The starting design was a nanobody modelled against a DUF995 domain-containing protein from Sphingomonadales, with its three binding loops (the CDRs) resting on a surface made mostly of target loops. All structures and outcomes here were computed rather than measured, and real binding may differ.

Target: MTIPSLISRHVPLLAGLMLASAVPAHADEAPAAALGETTRILDQRSADRLEQNTGLTLQWITWDRRGVAVINHQGDLWKLRGEQSEQGGPGKVELDGVISEIGQGYFTFRGTIRITDTPDKGRVCEQTKDWHFAVTQNRPYYRLREFEWCDGLTDYIDIYF

Starting nanobody: QVQLVESGGGLVQPGGSLRLSCAASGRLPRYLIINWVRQPPGKGLEWVSGISLYGGSTVYADSVEGRFTIIRDNDKKMVYLQMTSLKTEDTAVYYCAKDNDKDDSDDFDLSSEGQGTQVTVSS

Predicted complex (target, then binder):
């Protein structure tokens, strides 16, 4: 059971109505950390790979220019904020949340993943839950293991090391 | 449904070079990621390199970085693996395959028709 990485970033979003539901603070807000919550590190090599990652991609945006995934520490809790944005267009992927566990070749991300306007304008995917990233076959990235979580399209979200 | 056919394997000496070919045909998805994977004698599959046909980005296993180059030619629907500085450890059957898209799978999506191409590095 292993899920591997890689990183990049860029952000924005869309609403179906031309009004109000657009940039709600609720959609962009990271899940609140529980009091005393920590990131459980079971494998230091895998933790170092994630902390020293070299970017994030969604295959629909581009492979040529990675976005970013930033790890910040709040005590012993690792927070992840990641994004990649289409250059010259509205496509975007965003990650915002915390790392619950890091083990050999995997990590669990508790947070929000949002994909907007990619591959097609008007696509809106957003969900908050526990997500699993892992390395397979010694690849140089953690890949999201929930490939078809929104609308039947396969989404490869990779965090590189 | 895409079909992938490998060719170009052979017998080479250590330090030699060889170029493998992967021909893609059939209905190509809107995006396609092509990998080279190999199976050394008596061992399981080992990922070697991948390329996105959408944007041309490449990645390599540590064991081949700097020695192997994965190359695309979208007009011809071809992917190549240019291998140099070959070692006896590179002896394997080489396959090209698309990425697996099933949740929680760690297996490559090898077509049932793929036979691979044998590379033997020996004195």
């Amino acid at each position: 059971m292993t899920i591997p990485s890689l990183i990049s970033r860029h952000v924005p979003l869309l609403a179906g109505l031309m009004l109000a539901s657009a940039v709600p603070a609720h959609a962009d807000e990271a899940p609140a950390a529980a009091l005393g919550e920590t990131t459980r590190i079971l494998d230091q090599r895998s933790a170092d790979r994630l902390e020293q990652n070299t970017g994030l991609t969604l295959q629909w945006i581009t492979w040529d220019r990675r976005g970013v995934a930033v790890i910040n520490h709040q005590g012993d809790l690792w927070k992840l904020r990641g994004e990649q944005s289409e250059q010259g267009g509205p496509g975007k992927v965003e990650l915002d949340g915390v790392i619950s566990e890091i083990g050999q070749g995997y990590f669990t991300f508790r947070g929000t993943i949002r994909i907007t306007d990619t591959p097609d304008k008007g696509r809106v995917c957003e969900q908050t839950k526990d997500w699993h990233f892992a390395v397979t076959q010694n690849r140089p990235y953690y890949r999201l293991r929930e490939f078809e979580w929104c609308d039947g399209l396969t989404d490869y979200i990779d965090i590189y090391f | 449904q895409v079909q992938l056919v490998e060719s170009g394997g052979g017998l080479v000496q250590p330090g030699g070079s060889l170029r493998l070919s992967c021909a893609a045909s059939g209905r190509l998805p809107r995006y396609l990621i092509i990998n080279w994977v190999r199976q050394p004698p008596g061992k399981g599959l080992e990922w070697v390199s991948g390329i996105s046909l959408y944007g041309g980005s490449t990645v390599y296993a540590d064991s081949v970085e700097g020695r192997f180059t994965i190359i695309r030619d979208n007009d011809k629907k071809m992917v190549y693996l240019q291998m140099t500085s070959l070692k006896t450890e590179d002896t394997a059957v080489y396959y090209c395959a698309k990425d697996n898209d099933k949740d929680d799978s760690d297996d490559f999506d090898l077509s049932s028709e793929g036979q691979g191409t044998q590379v033997t590095v020996s004195s």

Residues are numbered sequentially along each chain, not by an antibody scheme. In CDR1, R30 formed a salt bridge with target D120, Y31 lay against target Q59, W60 and Y156, and I33 against target W63 and Y156. In CDR2, S57 hydrogen-bonded to target D64 and the backbone of W63. The acidic CDR3 faced a basic patch, where its D99 paired with target R139 and R143. Binder W47 and F108 also leaned on target R139.

In the first round, R30V+Y31I+D103T ranked far below the starting design for predicted binding. It removed the charge that paired with target D120, the ring beside target W60, and the CDR3 aspartate that bonded to the backbone of target F147. The variant could not be placed reliably, and no single loss could be blamed. The starting design remained the baseline, the best design so far.

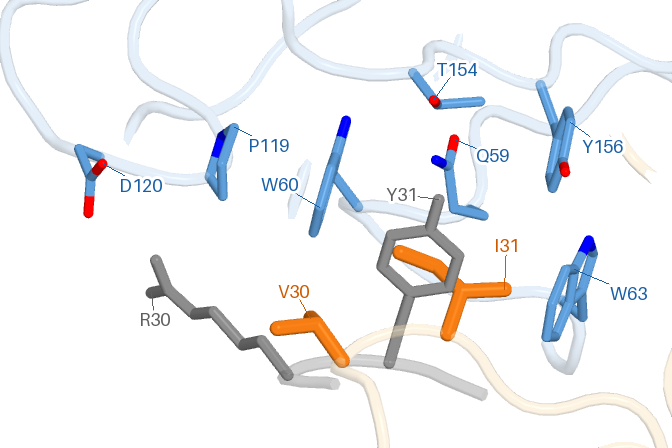
Y31I and R30V near target W60, D120 and Y156, with old side chains in gray, new ones in orange and target residues in blue. The close-ups each come from a single predicted structure, whose polar contacts are dashed; the discussion ignores those that don't recur across predictions.

Swapped into the baseline, G55F+N100I+D104R severely impaired predicted binding. G55 in CDR2 had lacked a steady partner, while in CDR3 the N100 backbone had bonded to target Y156 and D104 had grazed target R145. No dependable pose emerged. An arginine facing the basic patch may have been repelled, though either new hydrophobic residue could also have been responsible.

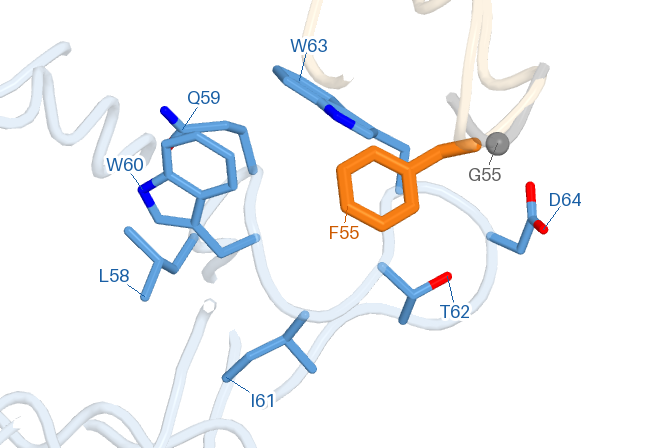
G55F, laid onto the earlier pose, near target Q59, W60 and I61.

With S52V+S57H+D99W, the target was expected to be held much more weakly. S52 had only brushed target W63, but S57 had made hydrogen bonds to that loop, and D99 had bridged to target R139 and R143. Tryptophan cannot supply that negative charge, a plausible cost, although the variant's placement was too uncertain to show it.

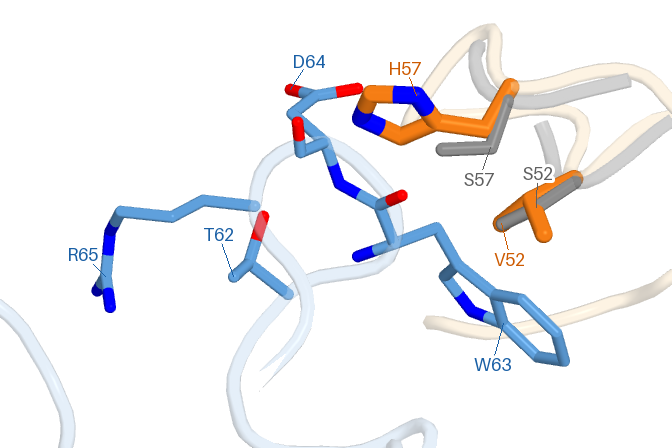
S57H and S52V, laid onto the earlier pose, near target T62, W63 and D64.

Benchmarked against the baseline, S52T+D103R ranked far higher for predicted binding. With its extra methyl group, T52 settled against target W63, which serine had scarcely reached. R103 gave up the aspartate's bond to the target F147 backbone and only skimmed target R145 and F147, while binder D101 left target T154. Closer packing on the tryptophan may have helped, but these contacts hardly explain so large a gain. Both substitutions were carried forward.

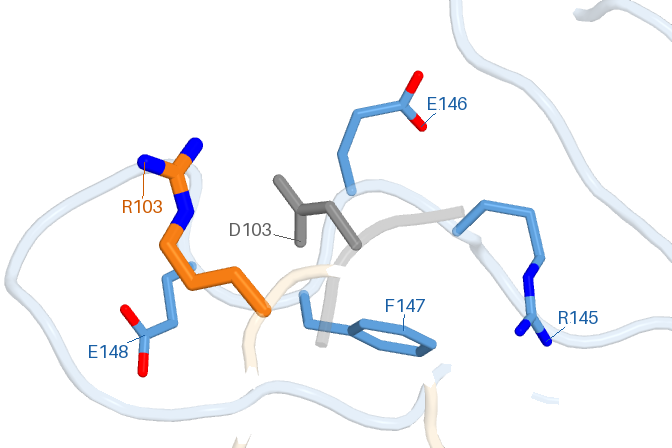
D103R beside target R145, E146, F147 and E148.

Introduced into this new baseline, S105Y+D106I+D107T sharply weakened modelled binding. In this CDR3 stretch, S105 had been marginal, but D106 had formed salt bridges with target R143 and R145, and D107 had hydrogen-bonded to target T136. The variant found no reliable position, perhaps because it had shed acidic groups suited to the target's arginines.

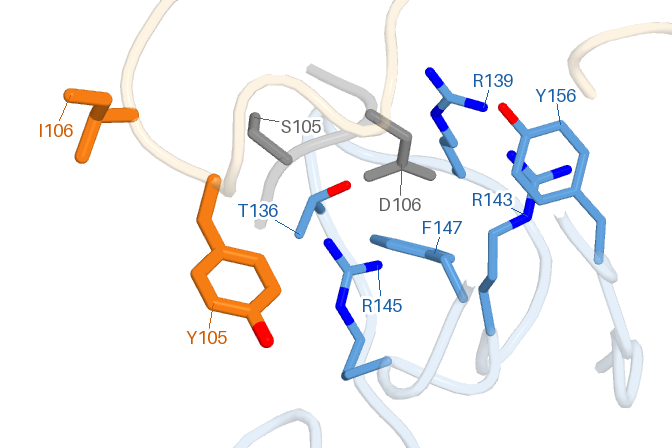
D106I and S105Y, laid onto the earlier pose, near target R143, R145 and F147.

Adopting G50V+S57T was predicted to loosen the hold on the target greatly. G50, at the entry to CDR2, had grazed target W63, whereas valine made no steady contact. S57 had fitted against target T62, W63 and D64 and bonded to the W63 backbone, but threonine kept only a faint touch on W63. Branched side chains may fit poorly at one or both sites.

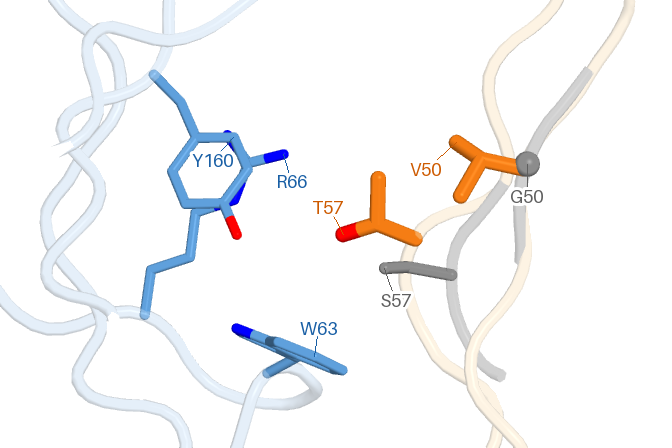
S57T and G50V near target W63, R66 and Y160, with the old binder laid onto the new pose.

Compared with the baseline, Y31T ranked higher for predicted binding. The tyrosine had rested on target W60 and P119 and hydrogen-bonded to target D120. Threonine kept the W60 contact and reached target T154 instead. Because this substitution came alone, it suggested that neither the large ring nor its hydrogen bond was needed here. Y31T joined the baseline.

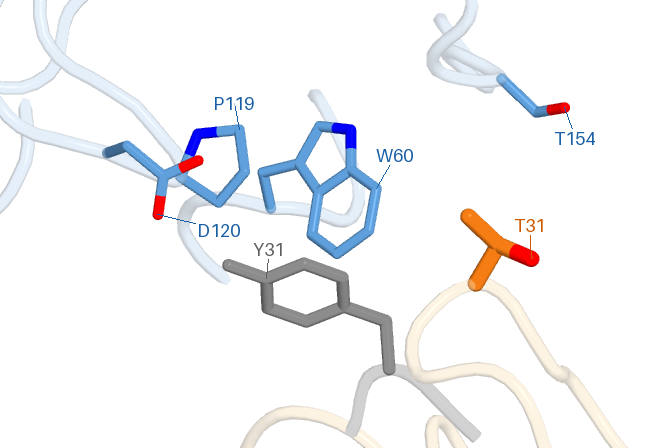
Y31T among target W60, P119, D120 and T154.

Placed in that baseline, D107H badly impaired predicted binding. The aspartate had bonded to target T136 and paired with target R139 and R145. With the mostly neutral histidine, the nanobody took a different pose, bringing H107 against target W63, Y141 and Y160. The negative charge probably helped anchor CDR3 on the basic patch.

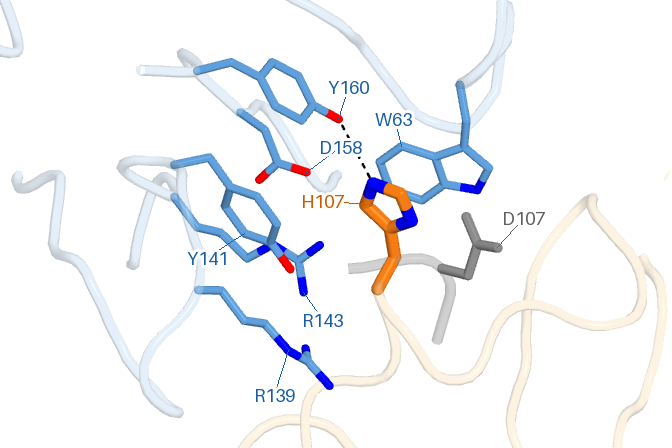
D107H near target W63, R139, Y141 and Y160, with the old binder laid onto the new pose.

With R30I+T31R, a far weaker grip on the target was expected. R30 had lain along target W60 and P119 while pairing with D120, and isoleucine kept none of this. R31 took over the salt bridge and touched target W60 and L153, while binder D101 came close to the like-charged target E148. Moving the arginine along by one position apparently could not replace the original arrangement.

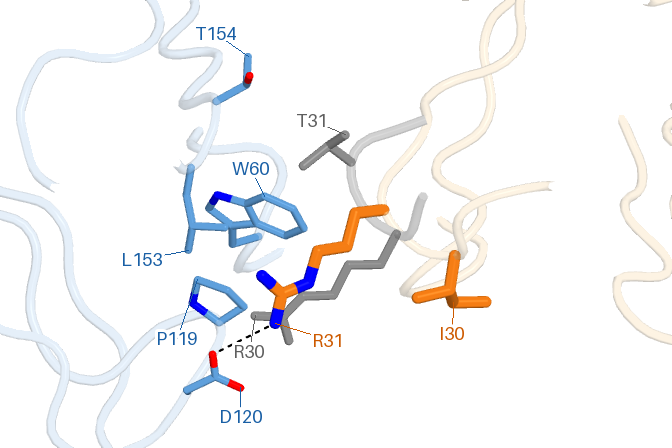
T31R and R30I near target W60, P119, D120 and L153.

Set against the baseline, T52F+S57R ranked far lower for computed binding. Both original residues were small and sat against target W63, with S57 also bonding to its backbone. Much larger side chains may have crowded this close approach, but there was no trustworthy pose to confirm that.

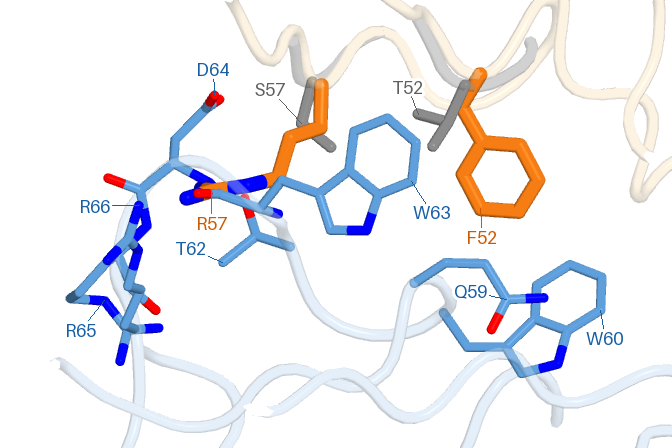
S57R and T52F, laid onto the earlier pose, near target Q59, T62 and W63.

Swapped into the baseline, T31G+G55K+F108I boosted predicted binding. G31 traded threonine's contacts with target W60 and T154 for a backbone hydrogen bond to target Q59. K55 reached from a previously idle position to form a salt bridge with target E86. I108 kept phenylalanine's backbone bond to target Q137 and its contact with R139, though it no longer nestled against Q137.

Elsewhere, binder S57 gained a hydrogen bond to target T62, and binder D99 lost its bridge to target R139. The new charge pair was a plausible contributor, but no substitution could take sole credit. All three entered the baseline.

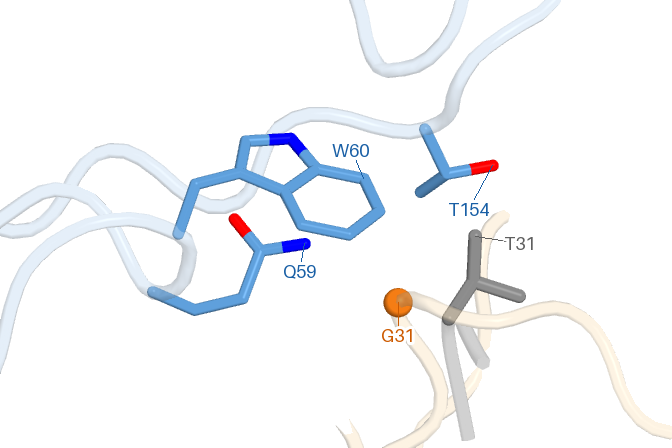
T31G beside target Q59, W60 and T154.

Were D99I adopted, the target would be held far more weakly, according to the prediction. At the base of CDR3, D99 had paired with target R143 and rested against target Y156. Isoleucine lost the salt bridge and only brushed Y156. The pose shifted, and binder R30, G31 and S57 lost contacts too, suggesting that this aspartate helped align the whole interface.

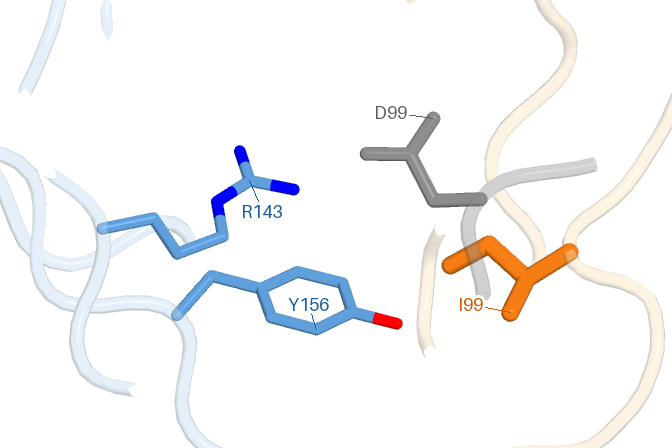
D99I beside target R143 and Y156.

Benchmarked against the baseline, G31R+I33L ranked much lower for predicted binding. R31 exchanged glycine's backbone bond to target Q59 for contact with target W60 and a hydrogen bond to T154. L33 stayed on target W63 and Y156 and added Q59. These contacts did not explain the drop, although binder D107 also lost its packing against target R143.

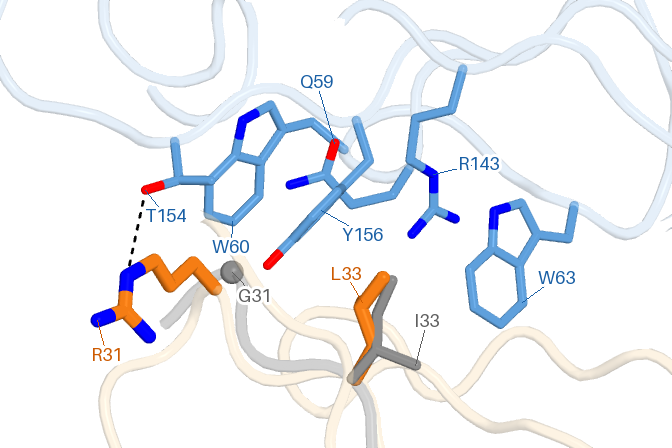
I33L and G31R near target Q59, W60, W63, T154 and Y156.

Built into the baseline, T58R+S105P+D106N greatly reduced modelled binding. In CDR2, R58 turned a glancing contact into a backbone bond with target D64, and in CDR3, N106 stayed against target Q137. P105 lost serine's backbone bond to target R145, and binder R103 lost its hydrogen bond to target H132. Proline restricts the backbone and has no amide hydrogen, so it may have disturbed the loop, though the reduced negative charge could also have mattered.

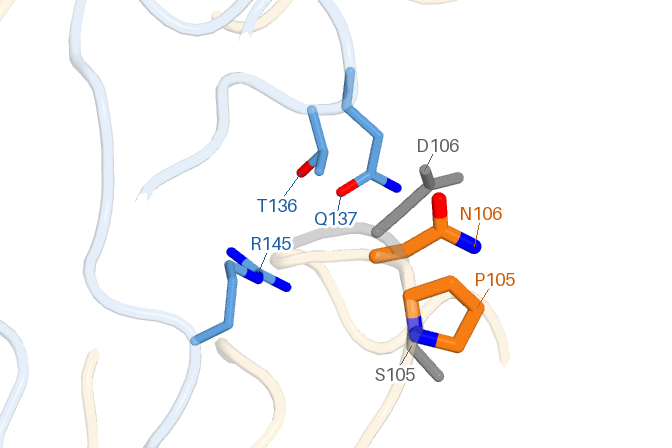
D106N and S105P near target T136, Q137 and R145.

With K55N, the target was expected to be held more weakly. The shorter, neutral asparagine hydrogen-bonded to the backbone of target Q59 and I61 in place of the salt bridge to target E86. Binder G31, T52 and S57 also lost contacts. This lone substitution suggested that lysine's charge and reach were worth more than the replacement bonds.

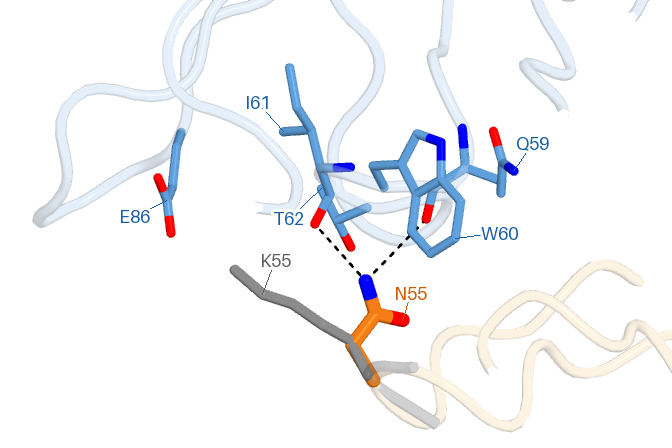
K55N near target Q59, I61 and E86.

Compared with the baseline, D101R ranked lower for predicted binding. In CDR3, D101 had rested on target F147, whereas arginine paired with target E148 and bonded to target T154. Meanwhile, binder G31 and S57 lost their bonds to target Q59 and T62, and binder R103 lost its packing against target H132. The new salt bridge apparently did not repay those losses, and the baseline stood.

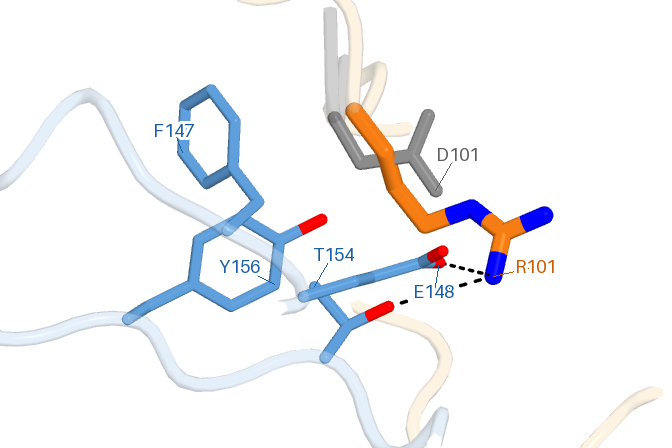
D101R near target F147, E148 and T154.

The best design overall carried Y31G+S52T+G55K+D103R+F108I. It ranked far above the start for predicted binding, and its interface was modelled with confidence.

Final nanobody: QVQLVESGGGLVQPGGSLRLSCAASGRLPRGLIINWVRQPPGKGLEWVSGITLYKGSTVYADSVEGRFTIIRDNDKKMVYLQMTSLKTEDTAVYYCAKDNDKRDSDDIDLSSEGQGTQVTVSS

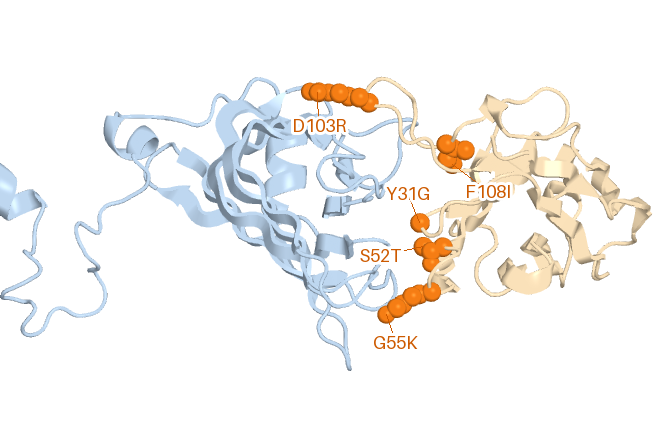
The whole final complex, with the target in pale blue, the binder in pale orange and side chains that differ from the start as orange spheres.

Against this target, the predictions favored a binder that met the basic patch with acidic side chains. The clearest cases were binder D99, paired with target R143, and D107, paired with target R143 and R145, since replacing either alone was very costly. Positive charge suited particular sites: K55 opposite target E86 and, on less direct evidence, R30 opposite target D120 and R103 beside target H132 and E146.

Around target Q59 to W63, the predictions favored compact binder residues, with glycine or threonine at 31, threonine at 52 and serine at 57. Binder I33 and Y54 supplied hydrophobic contact with target W63 and W60, respectively, while the backbones of N100, S105 and I108 tied CDR3 to target Y156, R145 and Q137. The changes to avoid were neutralizing the acidic anchors and, judging from combined substitutions, placing arginine at 31, bulky residues at 52 and 57, or proline at 105. A new salt bridge or hydrogen bond was not enough by itself to improve predicted binding, and had to be weighed against what the rest of the interface lost.